The target is a transcriptional repressor from Lentisphaerota bacterium.

Target sequence: MLYSIKFKIKNTKESEMEKQRQENFTRICREFKWKCTPQRLAVYECVCDNRCHPDVDSVWATVKKQLPTVTRESVYRILNEFAGHDLIWRLDHVNSARYDSNPVPHGHFICENCGMIADFALNEDVSVFAGKIPGDVRHMEIRFTGLCNQCSQAENIPLN

Starting minibinder sequence: SSKPLSEKERIESRKLFFKMSKKFIKELEEKGITKFKEINEYADKFFKEHLKHMKYGKRVFLQLLFLIDIMAAQ

A model of the two together, with the target as the first chain:
Amino acid sequence: MLYSIKFKIKNTKESEMEKQRQENFTRICREFKWKCTPQRLAVYECVCDNRCHPDVDSVWATVKKQLPTVTRESVYRILNEFAGHDLIWRLDHVNSARYDSNPVPHGHFICENCGMIADFALNEDVSVFAGKIPGDVRHMEIRFTGLCNQCSQAENIPLN
Amino acid sequence: SSKPLSEKERIESRKLFFKMSKKFIKELEEKGITKFKEINEYADKFFKEHLKHMKYGKRVFLQLLFLIDIMAAQ
């Protein structure tokens, strides 16, 4: 299924991948009427390569390697532009927004202590709730919060 | 460019994307298409056959292009 992207692309040279990715991004820019700037392309490439729910500072650090003068504010605007067009999804969080590029249906576990976010697949088994809802379900979000294994193991250490 | 989708429209478009992305991947698997260039070429055929005349077809197509780029980054 698509709950974790299992399909593998074979025999792709890195230079061919970069060329086609830039072409795909150019088509996206044309349809959304964006100028296809180096900053937008760099952010696009970053979110394609980073499936760890990055925040703005993480994306900015990566983009600065190519574009040293790029500002955090520019990266923030571009990420929210991408989210506004459903290319990625903004996940509101206690400390800062995180950006989810996983396009398949999934749920999230969020560690309340360290901010780790984990994806988990949504299967038809969650449909058990459909019979308990007095209406037509059009959308479902599943989010668990708690302590990840590492933070749970540290639970006996006194906190301030 | 000046007409963002309403929340209801975004939900409808997203549902179509989930349905069509599953169909797209299944067709690639069935046909044994695994090379990046061929996948992108198939996406154009898939658009013409399944999305071109649908209300959110163009938007879903752009989301499929992004999906292809994510899969290529594995």

Every structure here is a computed model of target and binder together, and every binding outcome is a prediction from those models rather than a measurement.

Versus the starting design, which is the current lead, p.Phe18Leu is predicted to bind about equally well. In the binder's first helix, leucine rests against target Pro105 just as phenylalanine does, so an aromatic ring seems unnecessary here. Binder Arg14 loses its salt bridge to target Asp86, and binder Lys15 and Ile70 slip off target Arg138 and Arg51, at no apparent cost. A tie leaves the lead unchanged.

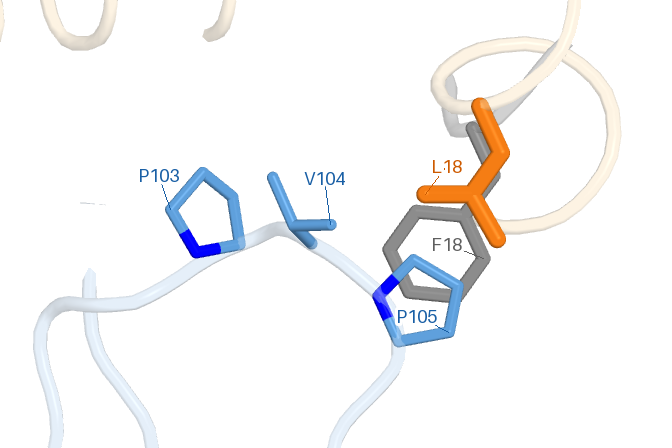
Close-up of p.Phe18Leu with target Pro103, Val104 and Pro105, showing the old side chain in gray, the new one in orange and target residues in blue. Only one of the repeated predictions is pictured each time, with dashes for its possible hydrogen bonds; the text counts only contacts that most of the models share.

In the p.Phe66Gln variant, the modelled interaction with the target is weakened. Binder Phe66, in the third helix, sits among target Tyr44, Val47, Cys48, Leu87, Ile88 and Ser101. Glutamine hydrogen-bonds to the backbone of Leu87 and Ser101 but packs only against Leu87. In so nonpolar a pocket, the new bonds probably cannot repay the lost packing and the cost of stripping water from an amide. Phe66 stays.

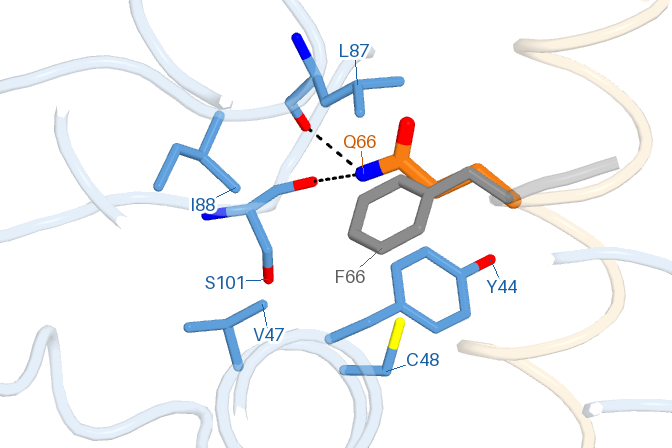
Close-up of p.Phe66Gln with target Tyr44, Val47, Cys48, Leu87, Ile88 and Ser101.

For the p.Ile68Glu + p.Ile70Leu + p.Gln74Met variant, binding is predicted to deteriorate sharply, and all three mutations are dropped. In the lead, binder Ile70 lies against target Arg51 and Ser101, Ile68 only grazes target Ile9, and the terminal Gln74 has no stable partner. The variant yields no reliable bound arrangement, so there are no new contacts to compare. A charge at position 68 might disturb the binder's own packing, but no single mutation can be blamed.

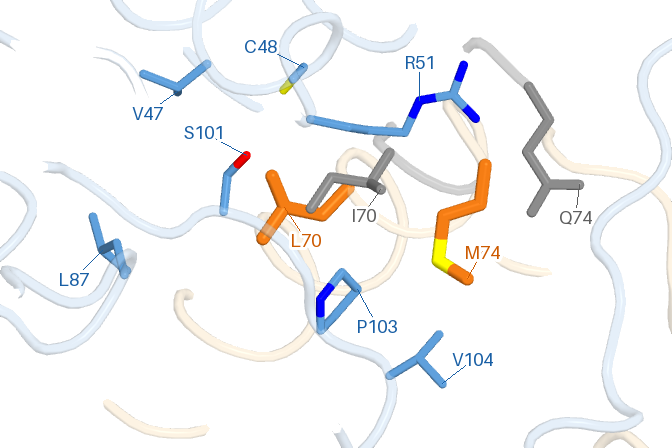
Close-up of p.Ile70Leu and p.Gln74Met with target Val47, Cys48, Arg51, Leu87, Ser101, Pro103 and Val104.

With p.Met71Glu, predicted affinity is compromised. Binder Met71, late in the third helix, covers a hydrophobic stretch of target loop formed by Ile5, Phe7 and Ile9. Glutamate keeps only the Phe7 contact and forms a salt bridge with target Arg51, while binder Ile25 and Leu67 pick up contacts with the loop. The ion pair appears to be a poor trade for methionine's nonpolar coverage, and Met71 is retained.

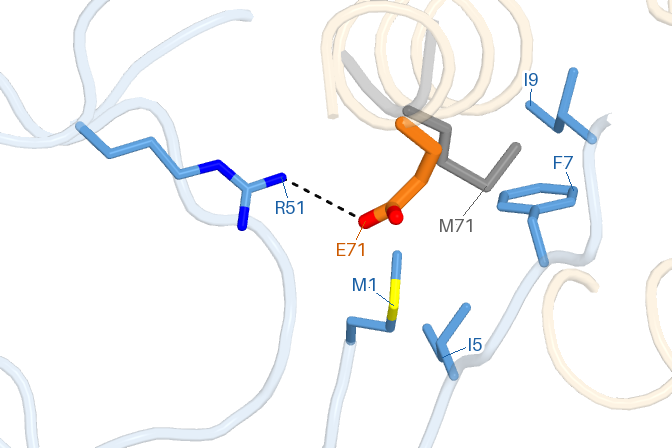
Close-up of p.Met71Glu with target Met1, Ile5, Phe7, Ile9 and Arg51.

For p.Phe17His, the predicted outcome is a loss of affinity. Binder Phe17, in the first helix, packs against target Pro103, whereas the smaller, more polar histidine merely brushes Pro103 and Trp89. Binder Arg59 and Gln63 also lose their hydrogen bonds to the backbone of target His85 and Asp86. A hydrophobic ring against the proline may help seat this whole side of the binder. The lead keeps Phe17.

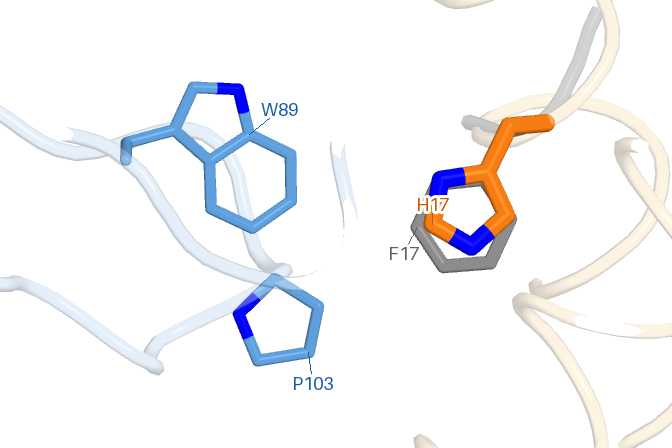
Close-up of p.Phe17His with target Trp89 and Pro103.

Versus the current lead, p.Leu28Met + p.Lys35Arg + p.Asp69Asn is predicted to bind much worse and is set aside. Binder residue 28 still meets target Phe7, and loop residue 35 remains peripheral. In the third helix, Asn69 preserves the aspartate's hydrogen bonds to target Asn24 and Tyr44 and adds one to the backbone of target Arg21. The contacts hardly explain so large a drop. Removing a negative charge beside Arg21 is a plausible cause, though this design does not isolate it.

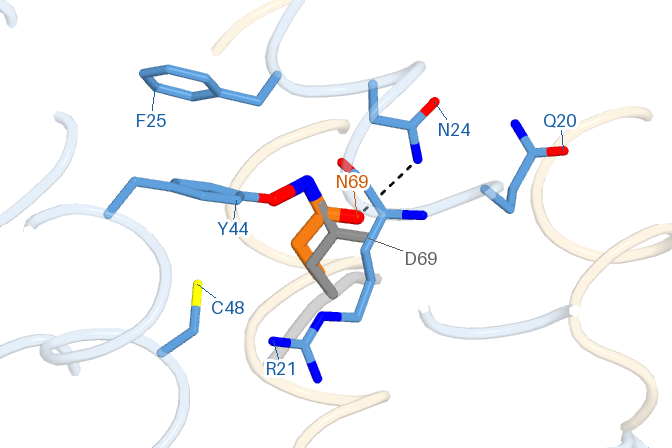
Close-up of p.Asp69Asn with target Gln20, Arg21, Asn24, Phe25, Tyr44 and Cys48.

In the p.Ser1Asn variant, the computed interaction with the target is preserved. Neither serine nor asparagine at the binder's N-terminus makes a lasting contact. Binder Lys15 and Ile70 again leave target Arg138 and Arg51, which suggests that these contacts come and go easily and say little about a mutation. The lead does not change.

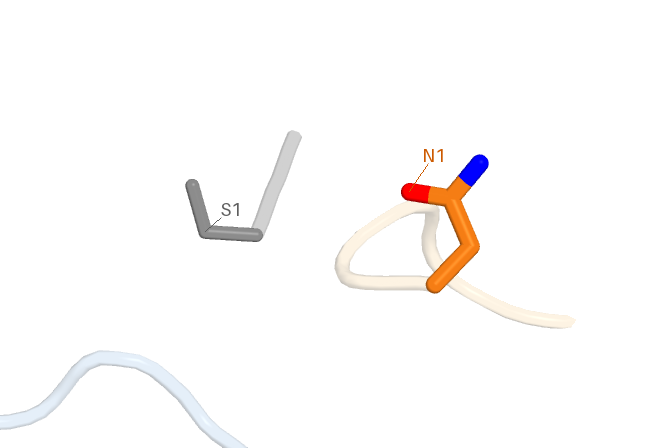
Close-up of p.Ser1Asn, with the old binder laid onto the new pose and no target residue near enough to draw.

For the p.Asp44Gly variant, binding is expected to deteriorate. Binder Asp44, in the second helix, forms a salt bridge with target Arg27. Glycine has no side chain to offer, and the bridge disappears while the other contacts hold. This points to a useful charge pair, although glycine's tendency to loosen helices could also contribute. Asp44 remains.

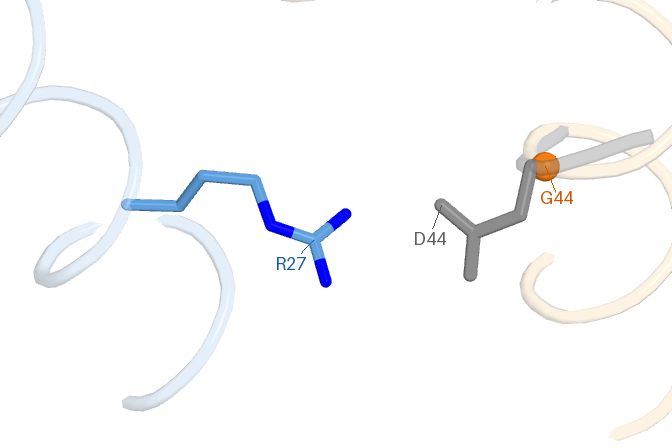
Close-up of p.Asp44Gly with target Arg27.

With p.Arg10Tyr + p.Phe61Tyr + p.Ala72Thr, predicted affinity is compromised, so the lead stands. Binder Arg10, in the first helix, makes a salt bridge with target Asp86 and a hydrogen bond to the backbone of target Ala83; tyrosine only leans on Asp86. In the third helix, Tyr61 hydrogen-bonds to target Arg27, where phenylalanine packed, and Thr72 keeps the contact with target Met17 while bonding to target Arg21. The lost charge pair may outweigh these additions, but the effects cannot be separated.

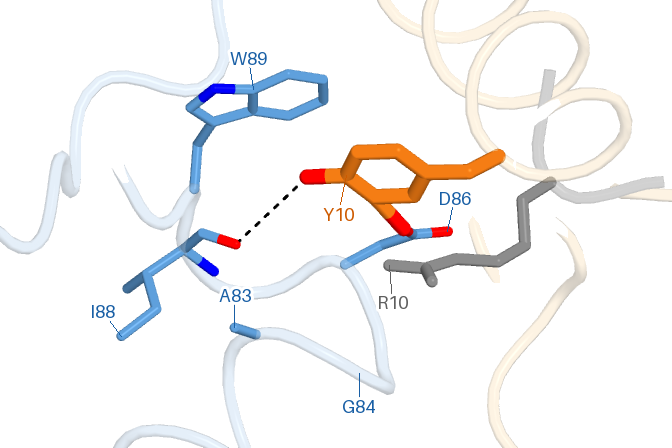
Close-up of p.Arg10Tyr with target Ala83, Gly84, Asp86, Ile88 and Trp89.

For p.Phe66Met, the predicted outcome is a gain of affinity. Methionine keeps the packing against target Tyr44, Cys48 and Leu87 while giving up Val47, Ile88 and Ser101. Nearby, binder Ile70 now reaches target Cys48, and the backbone of binder Asp69 hydrogen-bonds to target Arg21. Glutamine is similarly flexible but polar, so the likely advantage is a side chain both pliable and hydrophobic, letting the third helix settle more comfortably. This design becomes the current lead.

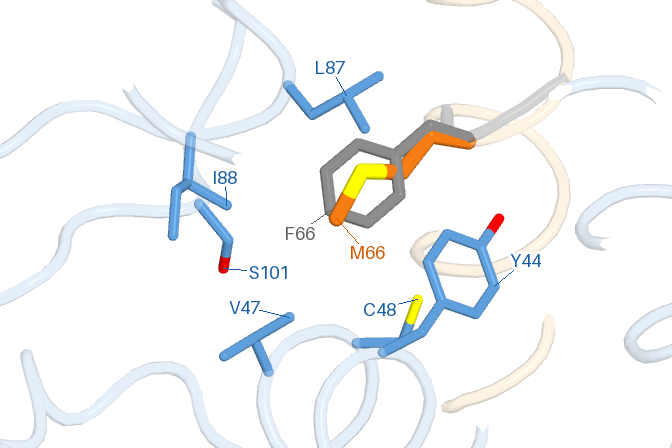
Close-up of p.Phe66Met with target Tyr44, Val47, Cys48, Leu87, Ile88 and Ser101.

Versus the current lead, p.Glu29Asn + p.Lys58Pro + p.Ala73Val is predicted to bind far worse. In the lead, binder Glu29 lies against target Phe7, Lys58 forms a salt bridge with target Glu31, and Ala73 touches target Asp49. The variant cannot be placed on the target with confidence. Proline removes a positive charge and could distort the third helix, making it a natural suspect, but the other mutations may share the blame. None is kept.

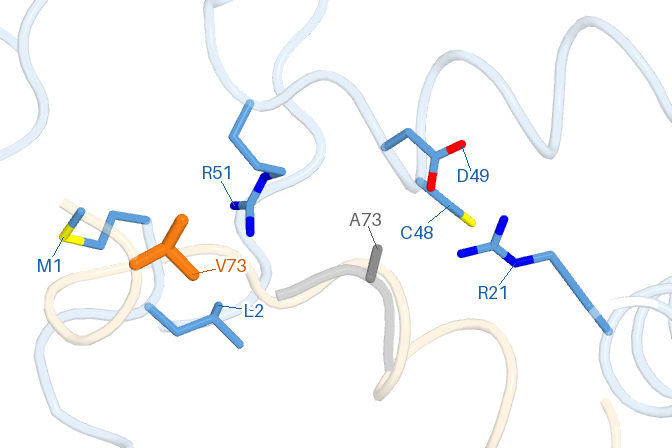
Close-up of p.Ala73Val with target Met1, Leu2, Arg21, Cys48, Asp49 and Arg51, with the variant laid onto the earlier design's pose.

In the p.Ser2Leu + p.Phe36Tyr + p.Ile39Val variant, the modelled interaction with the target is strengthened. Binder Ser2 only skims the surface, whereas Leu2 packs against target Phe32 and forms a backbone-to-backbone hydrogen bond with target Glu31. In the second helix, Tyr36 keeps target Ile9, Met17 and Gln20 but not Thr12, and Val39 keeps Ile9 but not Phe7. Binder Pro4 settles on target His85, and binder Arg59 shifts its hydrogen bond from the backbone of His85 to the side chain, giving up its salt bridge to target Asp86. Anchoring the N-terminal tail may explain the gain, though no mutation is tested alone. All three join Met66 in the current lead.

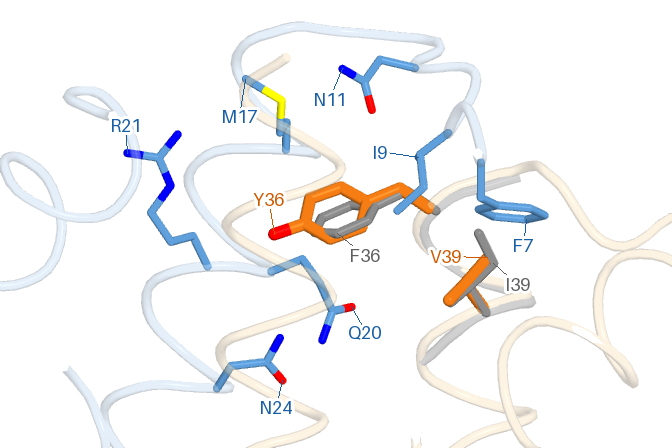
Close-up of p.Phe36Tyr and p.Ile39Val with target Phe7, Ile9, Asn11, Met17, Gln20, Arg21 and Asn24.

For the p.Phe47Tyr variant, binding is predicted to persist essentially unchanged. This position in the binder's second helix makes no sustained contact with the target as either residue. The added hydroxyl has nothing to engage across the interface, and the lead keeps Phe47.

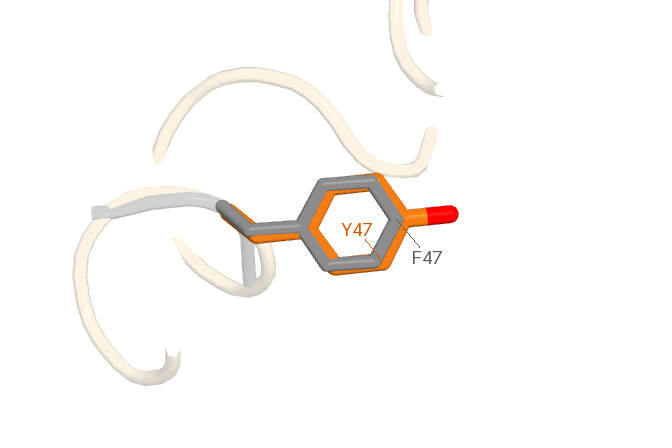
Close-up of p.Phe47Tyr, with no target residue near enough to draw.

With p.Leu65Asn + p.Met66Asn + p.Asp69Glu, predicted affinity is severely compromised. All three sit in the binder's third helix. Asn65 keeps target Asn24 but loses Arg27. Asn66 trades packing against target Tyr44, Cys48 and Leu87 for a hydrogen bond to the Leu87 backbone and a contact with Pro103, echoing glutamine. Glu69 forms a salt bridge with target Arg21 but abandons the hydrogen bonds to Asn24 and Tyr44, and binder Asn40 loses its bond to Asn24 too. The combination seems to dismantle both nonpolar packing and a closely fitted polar network, and it is discarded.

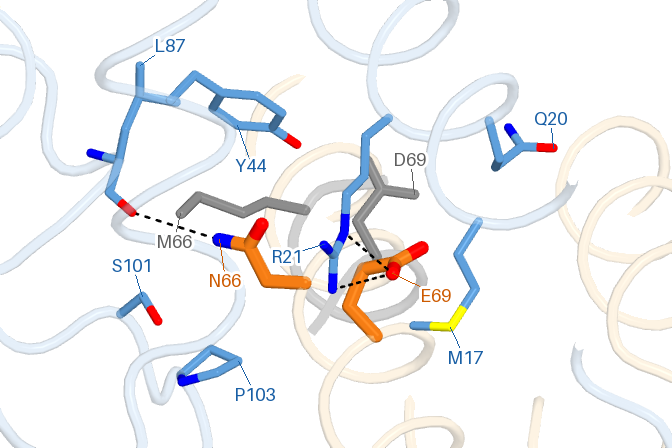
Close-up of p.Asp69Glu and p.Met66Asn with target Met17, Gln20, Arg21, Tyr44, Leu87, Ser101 and Pro103.

For p.Leu2Met + p.Lys3Arg + p.Gln74Val, the predicted outcome is no real change in affinity. Binder Met2 still packs against target Phe32, though without the backbone bond to Glu31, and binder residues 3 and 74 have little or no contact before or after. Binder Pro4 and Arg59 both release target His85. A hydrophobic residue against Phe32 may be enough to hold the tail. The lead is unchanged.

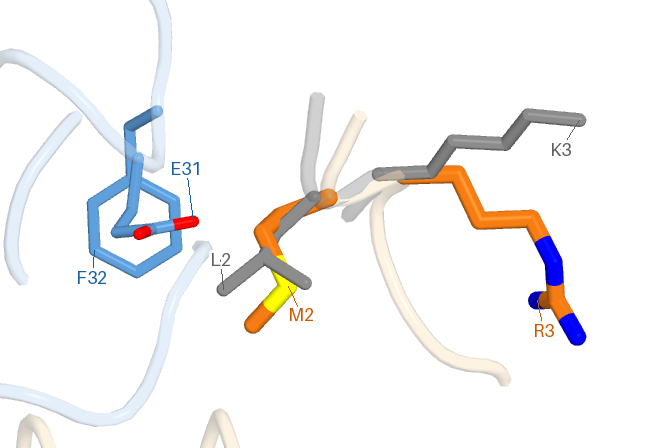
Close-up of p.Leu2Met and p.Lys3Arg with target Glu31 and Phe32.

Versus the current lead, p.Pro4Ile + p.Ser6Asn + p.Lys35Ser is predicted to bind about as well and is not adopted. All three are binder loop positions. Ile4 only glances off target His85, where proline packed; residue 6 stays clear of the target; and Ser35, like lysine, lightly brushes target Ile9 and Lys10. Binder Arg10 also loses its hydrogen bond to the target Ala83 backbone, so that bond appears dispensable.

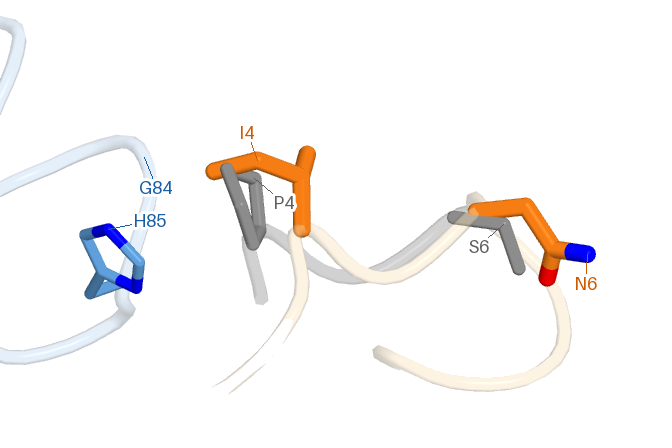
Close-up of p.Pro4Ile and p.Ser6Asn with target Gly84 and His85.

In the p.Leu65Trp variant, the computed interaction with the target is greatly weakened. Tryptophan touches target Asn24 and Arg27, just as binder Leu65 does, but neighbouring binder Phe61 comes away from Arg27, and binder Arg59 loses its bond to target His85. These changes alone hardly account for the size of the loss. The bulky indole probably crowds a place where the third helix lies close to a target helix. Leu65 stays.

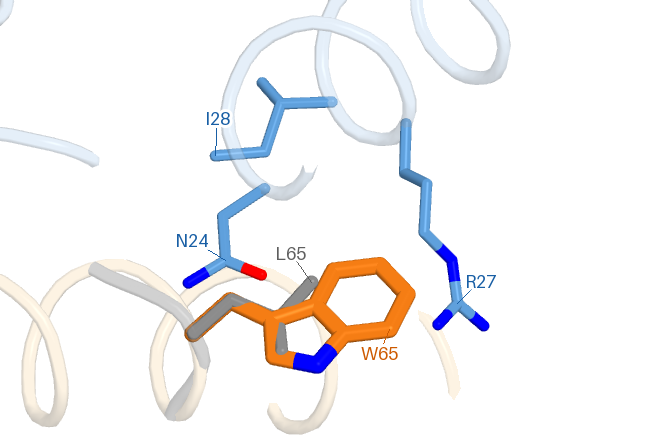
Close-up of p.Leu65Trp with target Asn24, Arg27 and Ile28.

For the p.Leu62His + p.Gln63Met + p.Ile70Tyr variant, binding is predicted to deteriorate markedly. Binder Leu62 nestles against target Ile28, Glu31 and Phe32; histidine leaves Phe32 and meets Arg27. Met63 touches target Asp86 but cannot make glutamine's hydrogen bond to its backbone. Tyr70 moves from target Cys48, Arg51 and Ser101 to Ile5, Asn102 and Pro103. Binder Leu65 and Asp69 also lose their links to target Arg27 and Asn24, respectively, suggesting that the mutations together unseat the third helix. They are not carried forward.

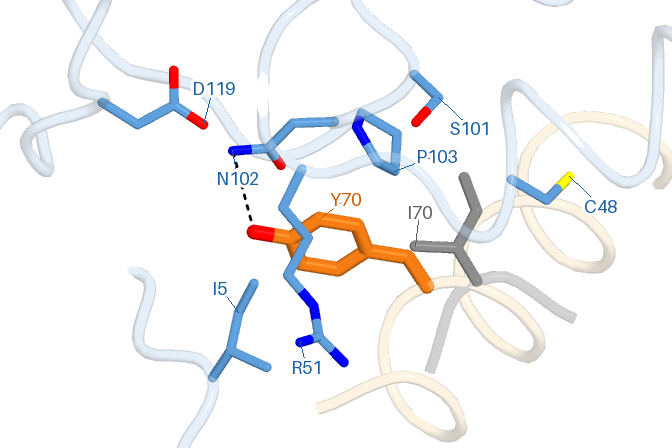
Close-up of p.Ile70Tyr with target Ile5, Cys48, Arg51, Ser101, Asn102, Pro103 and Asp119.

The best design overall is p.Ser2Leu + p.Phe36Tyr + p.Ile39Val + p.Phe66Met. It is predicted to bind far better than the starting design, through a confidently modelled interface.

Final sequence: SLKPLSEKERIESRKLFFKMSKKFIKELEEKGITKYKEVNEYADKFFKEHLKHMKYGKRVFLQLLMLIDIMAAQ

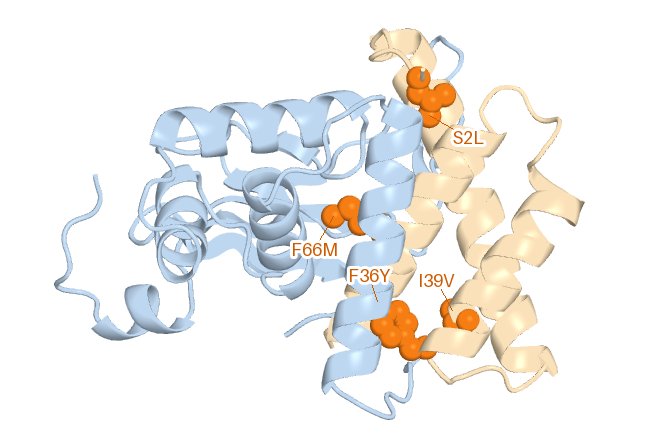
The whole final complex, with the target in pale blue, the binder in pale orange and the side chains that differ from the start as orange spheres.

The predictions favor a binder whose third helix fits closely against the target with mostly nonpolar side chains. Binder position 66 needs a hydrophobic residue for the pocket at target Tyr44, Cys48 and Leu87, with methionine preferred over phenylalanine. Methionine also suits position 71, over target Ile5, Phe7 and Ile9, and leucine suits position 65. Binder Leu62, Gln63 and Ile70 look worth keeping, as does Asp69 with its hydrogen bonds to target Asn24 and Tyr44, although these were changed only alongside other residues.

Around that helix, the models favor binder Phe17 against target Pro103 and binder Asp44 opposite target Arg27. Less certainly, they favor binder Arg10 and Lys58 opposite target Asp86 and Glu31, and a hydrophobic residue at position 2 against target Phe32, gained together with binder Tyr36 and Val39. Binder positions 1, 3, 4, 6, 18, 35, 47 and 74 tolerate at least some change. What the predictions disfavor is extra bulk at position 65, probably proline in the third helix, and polar or charged side chains in place of nonpolar packing, even when they bring a new hydrogen bond or salt bridge.